# Antibody Fv variants against Pcc1

The target is the KEOPS complex subunit Pcc1 from Sulfolobaceae.

Target sequence: MNITVEITYDTNYAKEISNSINVDNIDIPKGMNIDISHKENKIIIKISMEITEPRNVLTLRNTVDEILQHISTIEKTLTKLSP

Starting Fv, numbered sequentially along each chain: VH: QVQLQQSGPRLVRPSQTLSLTCAISGDSVSNSLEAWSWIRQSPSRGLEWLGRTYYKSRWRNDYAVSVKSRITVNPDTSRNQFTLQLNSVTPEDTALYYCARIAGFPSTFLIDYWGQGTLVTVSS VL: QSALTQPASVSGSPGQSITISCTGTSSDVFGGGLVTWYQQHPDKAPKVLLGYVDKRATGVSSRFSGSKSGNTASLTISGLQAEDQADYHCSSAASTRSGVFGGGTKLTVL

Structure prediction before any mutation:
């Protein structure tokens, strides 16, 4: 079974954050795909994972949490810089 | 306001270990949003990133290939500090050493605060 | 060696504009397309001027601007002033686990 999660995050720094969240900066679990893009003031994150056991759902949730933490970190850093 | 204050000996003999300490005020060494780094500067090599320590679920380290076999960077959470140990030094390790904070880690290599610098001479 | 190439020196007269380049050897040297610029006056630690290619640090004049095209980032200083005489460094992530600096550029204000 394959589960896809799509996250939309509103920010004035959508381009900067989406460009700086490289999937190489995240330890990507086996069987997972992550696509990060932006449109206007939105970051669009699509995460798909093959679910073969219940533990895979926890792995998906933890990866989502890590990505949201990265977004928050970059956003805080950018707010300390002039536009 | 974040401040980084360095301390440690300025003269080290060849083959010994160079040890420096960086005390942090205005932030925590365990702040998982940042990484804590050592950089050195010499006329021949310019600015050279050496290594870092950071907390992401556990304590982690990254080291430059050029010094990877000789370097250790450790946090000290009780004193809110981090240290550099560089083993088996030679005169080529003579440099101005900085501690530094990497902001927005790991997405960028952006150093927003630097220590005052410590000139370390490796000589007999 | 440095994976980022900067000119060793540049010069300009007060009021002119100058540009300092920082060129990577591959497109992935700028991790996520991101470069940081630092200013270093003699006997002082570097301080950040621009992060995220073109975002000025607090208190940095709008005379400082940044751009990037392909493997080359540029720092532009307009309205050159005597106080701009300093060394300028660029940096980027070399990989997710490391960072690199350019060789540095000495700016002389004539």
């Amino acid at each position: 079974m394959n589960i896809t999660v799509e996250i939309t995050y509103d920010t004035n720094y959508a381009k900067e954050i989406s460009n700086s969240i490289n999937v190489d900066n995240i330890d990507i679990p086996k069987g997972m795909n992550i696509d990060i893009s932006h449109k206007e003031n939105k970051i669009i994150i699509k995460i798909s994972m093959e679910i073969t056991e219940p533990r895979n759902v926890l792995t998906l949730r933890n990866t989502v949490d890590e990505i949201l933490q990265h977004i928050s970190t970059i956003e805080k850093t950018l707010t300390k810089l002039s536009p | 306001q974040v401040q980084l204050q360095q301390s440690g000996p300025r003269l080290v003999r060849p083959s010994q270990t160079l040890s420096l300490t960086c005390a942090i005020s205005g932030d925590s060494v365990s702040n998982s949003l940042e990484a804590w780094s050592w950089i050195r500067q010499s006329p021949s090599r310019g600015l050279e990133w050496l290594g870092r320590t950071y907390y992401k679920s556990r304590w982690r380290n990254d080291y430059a290939v050029s010094v990877k076999s000789r370097i250790t960077v450790n946090p000290d959470t009780s004193r809110n500090q981090f240290t550099l140990q560089l083993n088996s030094v030679t005169p080529e390790d003579t440099a101005l050493y900085y501690c530094a904070r990497i902001a927005g880690f790991p997405s960028t290599f952006l150093i927003d605060y630097w220590g005052q610098g410590t000139l370390v001479t490796v000589s007999s | 060696q440095s994976a980022l190439t900067q000119p060793a020196s540049v010069s300009g007269s007060p009021g002119q504009s100058i540009t300092i380049s920082c060129t990577g050897t591959s497109s992935d040297v700028f991790g996520g397309g991101l470069v940081t610029w630092y200013q270093q006056h003699p006997d002082k630690a570097p301080k950040v001027l621009l992060g995220y290619v073109d975002k000025r640090a607090t208190g940095v004049s709008s005379r400082f601007s940044g751009s990037k095209s392909g493997n080359t980032a540029s720092l532009t200083i307009s309205g050159l002033q005597a106080e701009d005489q300093a060394d300028y460094h660029c940096s980027s992530a070399a990989s997710t686990r490391s960072g690199v600096f350019g060789g540095g550029t000495k700016l002389t204000v004539l």

All structures and effects on binding described here come from computational prediction, not from experiment.

## 1. VH F105A + VL G33D

VH F105A + VL G33D is predicted to improve binding and becomes the parent sequence. The starting Fv cannot be placed reliably on the target, whereas this design can. VH Ala105 in CDR-H3 only grazes target Thr73, as VL Asp33 in CDR-L1 does target Asn19. Removing the phenyl ring may relieve crowding, but neither mutation can be credited alone.

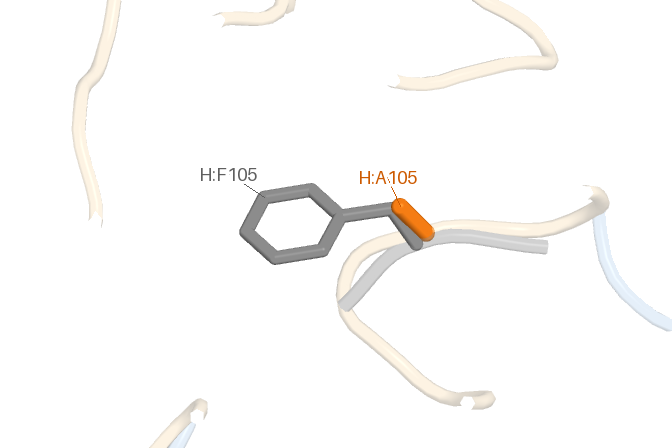
VH F105A, with the old side chain gray and the new orange; target residues, blue in close-ups, are too distant to appear here. Only one of the repeated predictions is pictured each time, with dashes for its possible hydrogen bonds; the discussion ignores those that don't recur across predictions.

## 2. VL K55R + VL T58S

Predicted binding is essentially unchanged by VL K55R + VL T58S, so the parent sequence stays. In CDR-L2, arginine preserves lysine's salt bridge to target Glu16 and its packing against Leu81, while other packing moves from Glu16 to Tyr13. Serine, like threonine, merely brushes target Lys80. Both exchanges conserve the local chemistry.

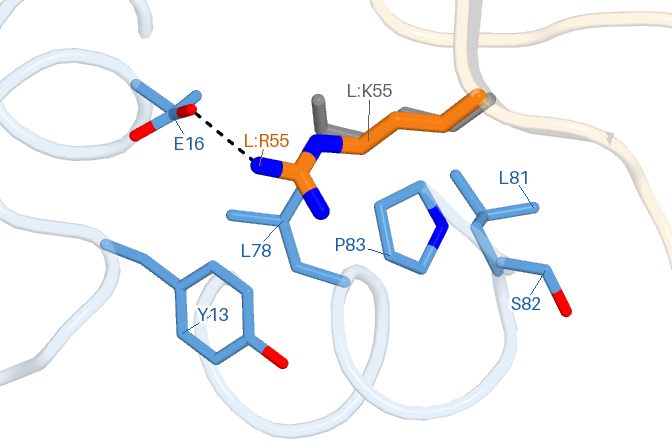
VL K55R with target Tyr13, Glu16, Leu78 and Leu81.

## 3. VL Y52V

By the model, VL Y52V is far less likely to bind. The CDR-L2 tyrosine hydrogen-bonds to target Ser20 and lies against Ser20 and Leu78; with valine, no dependable complex emerges. A short side chain without a hydroxyl probably cannot serve this mixed polar and hydrophobic site.

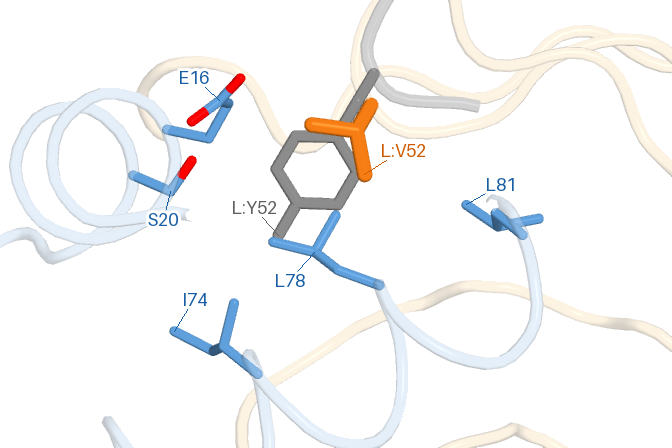
VL Y52V with target Glu16, Ser20 and Leu78.

## 4. VH S107L + VL K55N

VH S107L + VL K55N is predicted to impair binding severely, leaving the Fv's placement uncertain. In the parent sequence, VH Ser107 of CDR-H3 hydrogen-bonds to target His70 and rests on Ile74, while VL Lys55 pairs with target Glu16. Leucine lacks the hydroxyl and asparagine the charge, so either could be responsible.

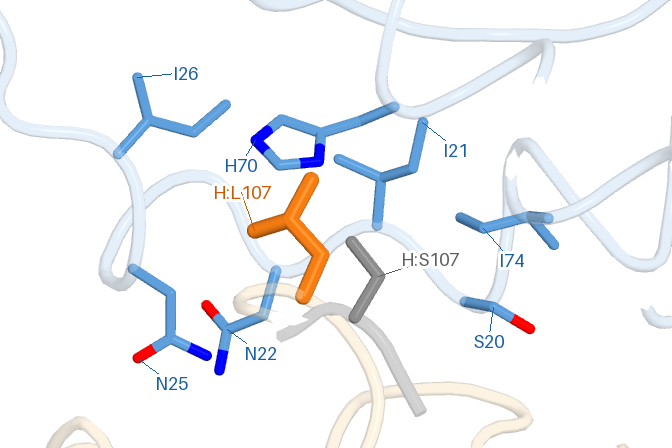
VH S107L with target Asn25, His70 and Ile74.

## 5. VH S107P + VL S95G

With VH S107P + VL S95G, the model makes binding much less likely and finds no reliable arrangement. Proline removes the hydroxyl that bonds to target His70 and constrains the CDR-H3 backbone. VL Ser95 only skims target Asn25, though glycine might loosen CDR-L3. The two effects cannot be separated.

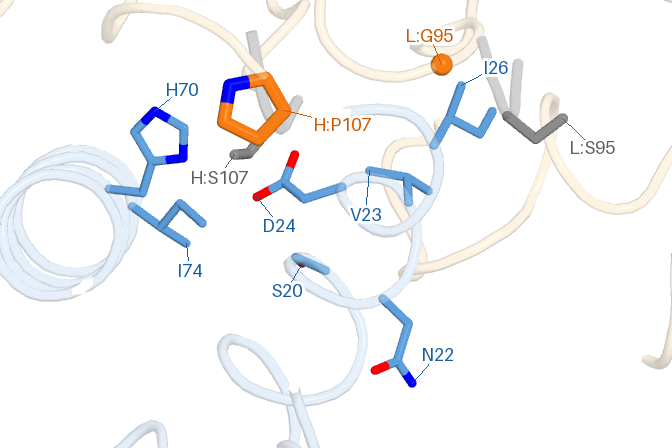
VH S107P + VL S95G with target Asp24, His70 and Ile74.

## 6. VH L33E

VH L33E is more likely to bind, by the model, and is carried forward. Leucine in CDR-H1 simply rests against target Thr73 and Lys76. Glutamate retains the Thr73 packing and adds a hydrogen bond there and a salt bridge to Lys76, suggesting that an acid better complements this polar helix face.

Elsewhere, VH Pro106 gains packing against target Asn25, and VL Arg97 trades a salt bridge with target Asp27 for a hydrogen bond to the Asp24 backbone.

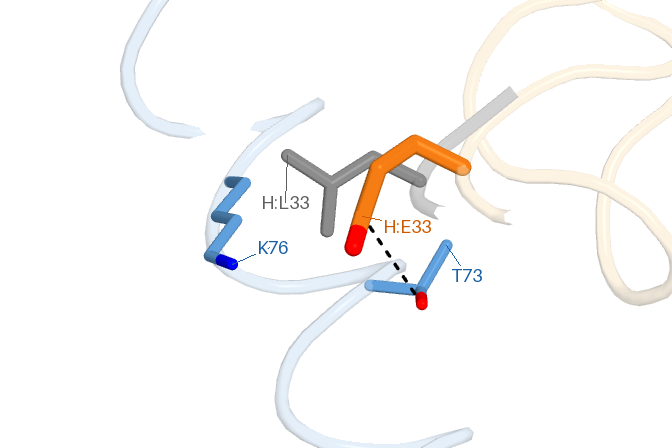
VH L33E with target Thr73 and Lys76.

## 7. VH P106L + VL T96K

The pair VH P106L + VL T96K is predicted to impair binding greatly. Proline's packing against target Asn25 and His70 gives way to a backbone hydrogen bond to Asn25. VL Thr96 sits against target Asn22 and Asp24, whereas lysine finds no lasting partner. The links from VH Arg60 to target Glu66 and VH Gly104 to target Thr77 also disappear, perhaps because the loops fit differently.

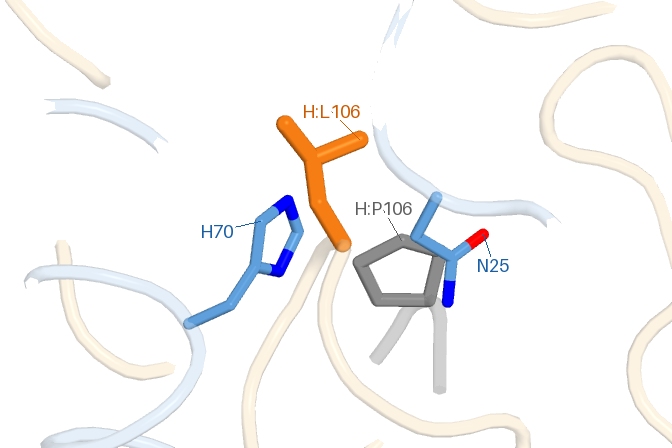
VH P106L with target Asn25 and His70.

## 8. VH S107N + VL L34P

The model rates VH S107N + VL L34P less likely to bind. Asparagine keeps serine's contact with target Ile74, reaches Ile21, and hydrogen-bonds to Asn25, His70 and the Asn22 backbone. However, VL Pro34 retains little of leucine's contact with target Ser20, and VL Tyr52 loses its packing there. Disturbance of CDR-L1 may outweigh the added bonds, although asparagine could carry its own cost.

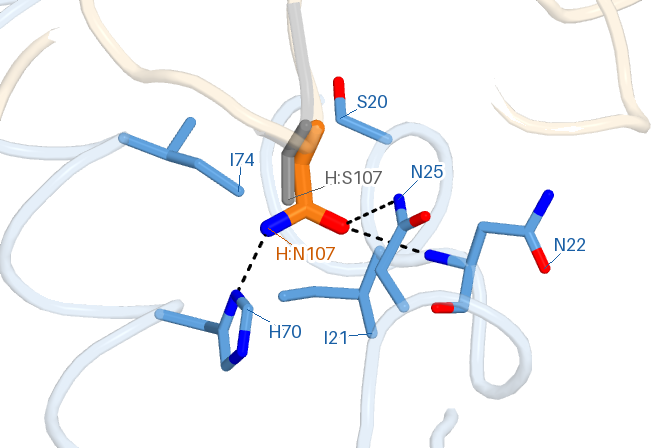
VH S107N with target Ile21, Asn22, Asn25, His70 and Ile74.

## 9. VH A105M + VL R56N

VH A105M + VL R56N is predicted to impair binding sharply. Unlike alanine, methionine lies against target Asn25, His70, Thr73 and Ile74. Yet VL position 56 loses its backbone hydrogen bond to target Ser82, and VH Lys56, Arg60 and Pro106 lose interactions with target Thr73, Glu66 and His70, respectively. Despite some new VL contacts, the added bulk may displace useful ones.

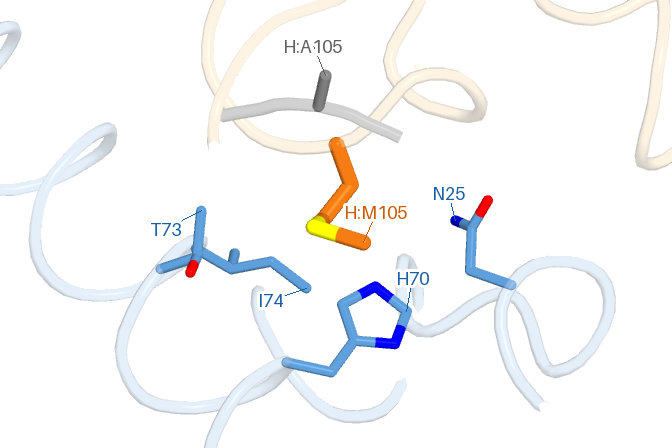
VH A105M with target Asn25, His70, Thr73 and Ile74.

## 10. VL Y52H + VL R97N

A design carrying VL Y52H + VL R97N is much less likely to bind, by the model. Histidine keeps the hydrogen bond to target Ser20 and the contact with Leu78, but not tyrosine's packing against Glu16 and Ser20. Asparagine, probably too short, loses arginine's hydrogen bonds to target Asp24 and Asn25. The Fv shifts, and the VH Arg58 and Arg60 salt bridges to target Asp27 break.

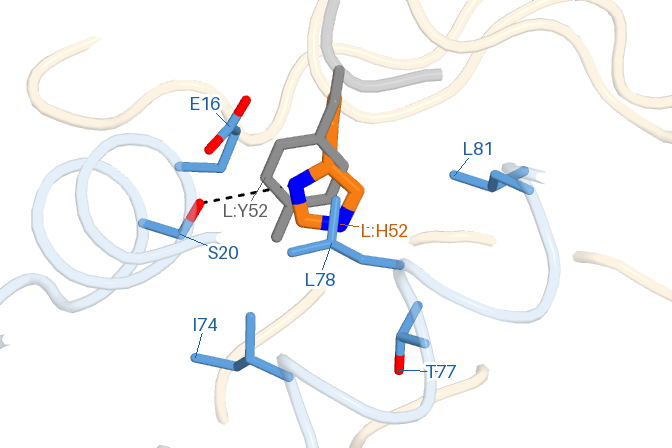
VL Y52H with target Glu16, Ser20 and Leu78.

## 11. VH A105N + VL D33W

Combining VH A105N + VL D33W is predicted to impair binding heavily, and no trustworthy complex results. VH Ala105 only borders target Thr73, and VL Asp33 target Lys15 and Asn19, so lost contacts explain little. Both replacements are larger and may be hard to accommodate.

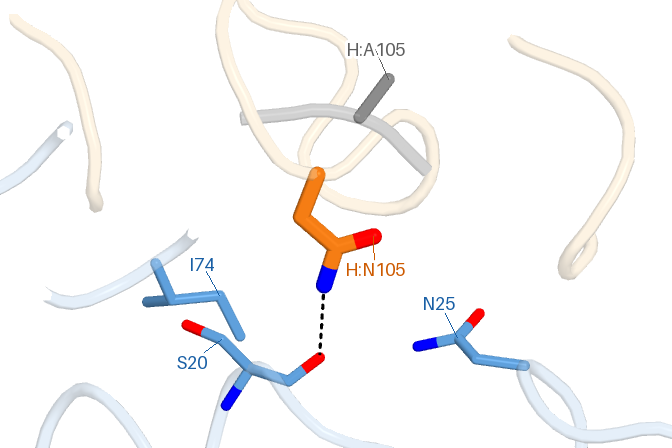
VH A105N with target Ser20, Asn25 and Ile74.

## 12. VH S57L + VL D33R

For VH S57L + VL D33R, binding is far less likely by the model, with no settled orientation. VH Ser57 in CDR-H2 has only glancing contact with target Gln69. Arginine replaces an acid near target Lys15 and might be repelled, though extra bulk at either site is also plausible.

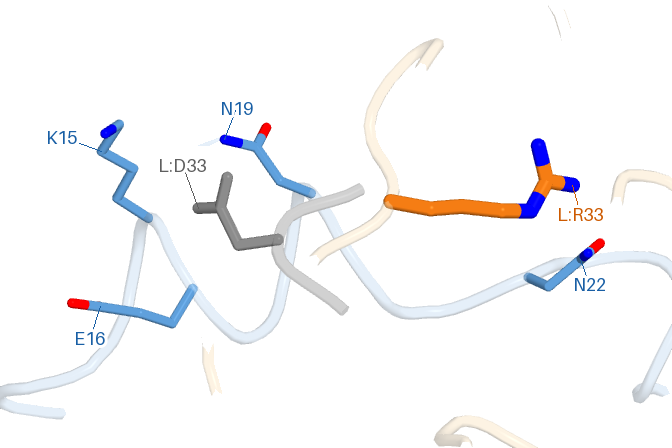
VL D33R, overlaid on the parent sequence's pose, with target Lys15, Glu16, Asn19 and Asn22.

## 13. VH G104Q + VL R97T

VH G104Q + VL R97T is predicted to impair binding strongly. Glycine's backbone hydrogen bond to target Thr77 is lost, and glutamine hardly reaches Thr73. Threonine keeps neither of arginine's bonds to target Asp24 and Asn25. The Fv moves, gaining a salt bridge from VH Asp112 to target Lys80 but losing VH contacts with target Thr73 and Asp27. Either mutation could drive the shift.

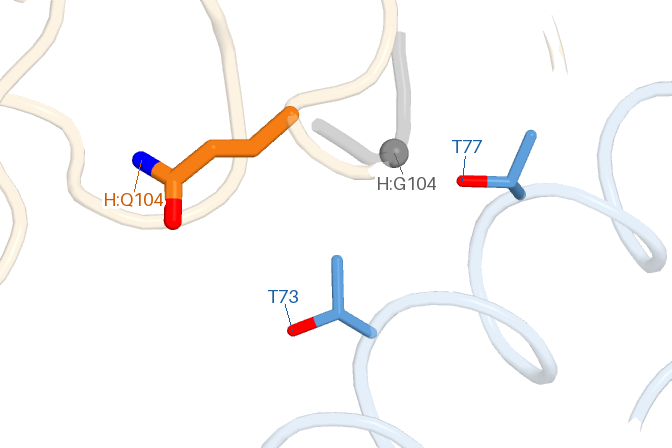
VH G104Q with target Thr73 and Thr77.

## 14. VH E33D + VL A57Y

VH E33D + VL A57Y is predicted to improve binding and becomes the parent sequence. Aspartate preserves glutamate's interactions with target Thr73 and Lys76 and adds packing against Lys76. Where alanine scarcely meets target Leu81, tyrosine lies against both Lys80 and Leu81. Target Lys80 also gains a salt bridge with VH Asp112 and backbone hydrogen bonding with VL Thr58. A closer fit at this helix end may explain the gain, though neither mutation is tested alone.

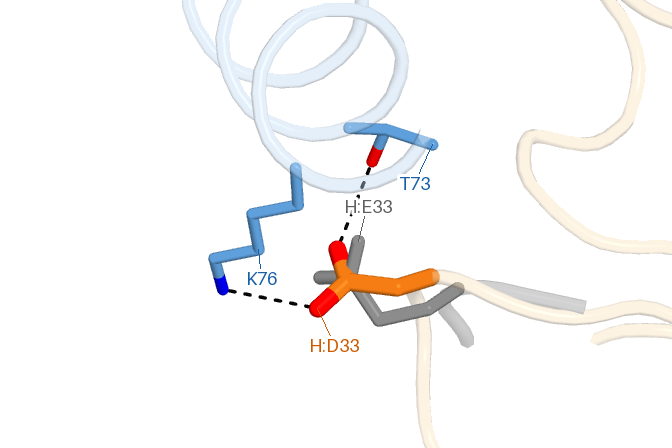
VH E33D with target Thr73 and Lys76.

## 15. VH D33L + VL Y52K

By the model, VH D33L + VL Y52K is far less likely to bind and cannot be positioned reliably. Leucine cannot form the salt bridge to target Lys76, and lysine lacks the ring that covers target Glu16, Ser20 and Leu78. Since design 1 forms a modelled complex with VH Leu33, losing tyrosine is plausibly the greater cost.

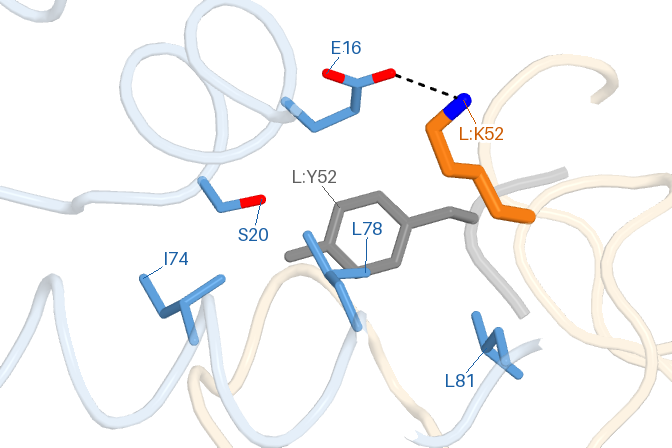
VL Y52K with target Glu16, Ser20 and Leu78.

## What Pcc1 wants from a binder

Design 14 is the best overall, differing from the start by VH L33D + VH F105A + VL G33D + VL A57Y. It is predicted to be far more likely to bind than the starting Fv, with moderate confidence in its interface.

Final sequence: VH: QVQLQQSGPRLVRPSQTLSLTCAISGDSVSNSDEAWSWIRQSPSRGLEWLGRTYYKSRWRNDYAVSVKSRITVNPDTSRNQFTLQLNSVTPEDTALYYCARIAGAPSTFLIDYWGQGTLVTVSS VL: QSALTQPASVSGSPGQSITISCTGTSSDVFGGDLVTWYQQHPDKAPKVLLGYVDKRYTGVSSRFSGSKSGNTASLTISGLQAEDQADYHCSSAASTRSGVFGGGTKLTVL

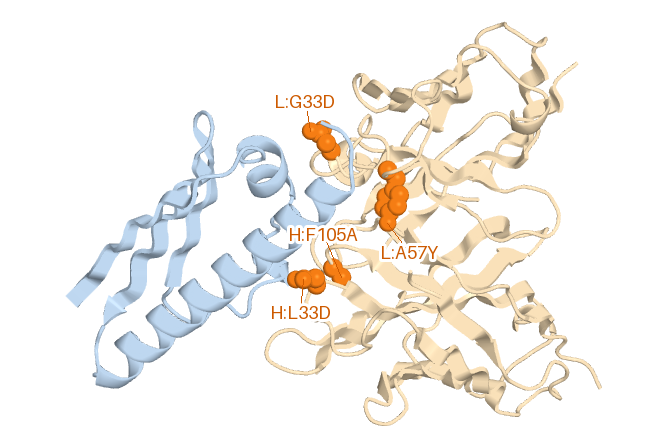
The final complex, with the target pale blue, the Fv pale orange and side chains that differ from the start as orange spheres.

The predictions favor an acid at VH position 33, facing target Thr73 and Lys76, and tyrosine at VL position 52, spanning target Ser20 and Leu78. Single mutations support both.

Paired mutations and modelled contacts suggest the rest. Positive side chains suit VL position 55 (lysine or arginine) opposite target Glu16, and VH positions 58 and 60 by the acidic patch of target Asp27 and Glu66. Target Lys80 is met by VH Glu34 and Asp112, and by the ring of VL Tyr57, which also covers target Leu81. VL Arg97 provides a long hydrogen-bond donor for target Asp24 and Asn25.

In CDR-H3, the predictions favor the compact run of VH Gly104, Ala105, Pro106 and Ser107. They disfavor designs that enlarge these residues or VL Asp33, shorten VL Arg97 or replace VL Tyr52, even when new contacts appear.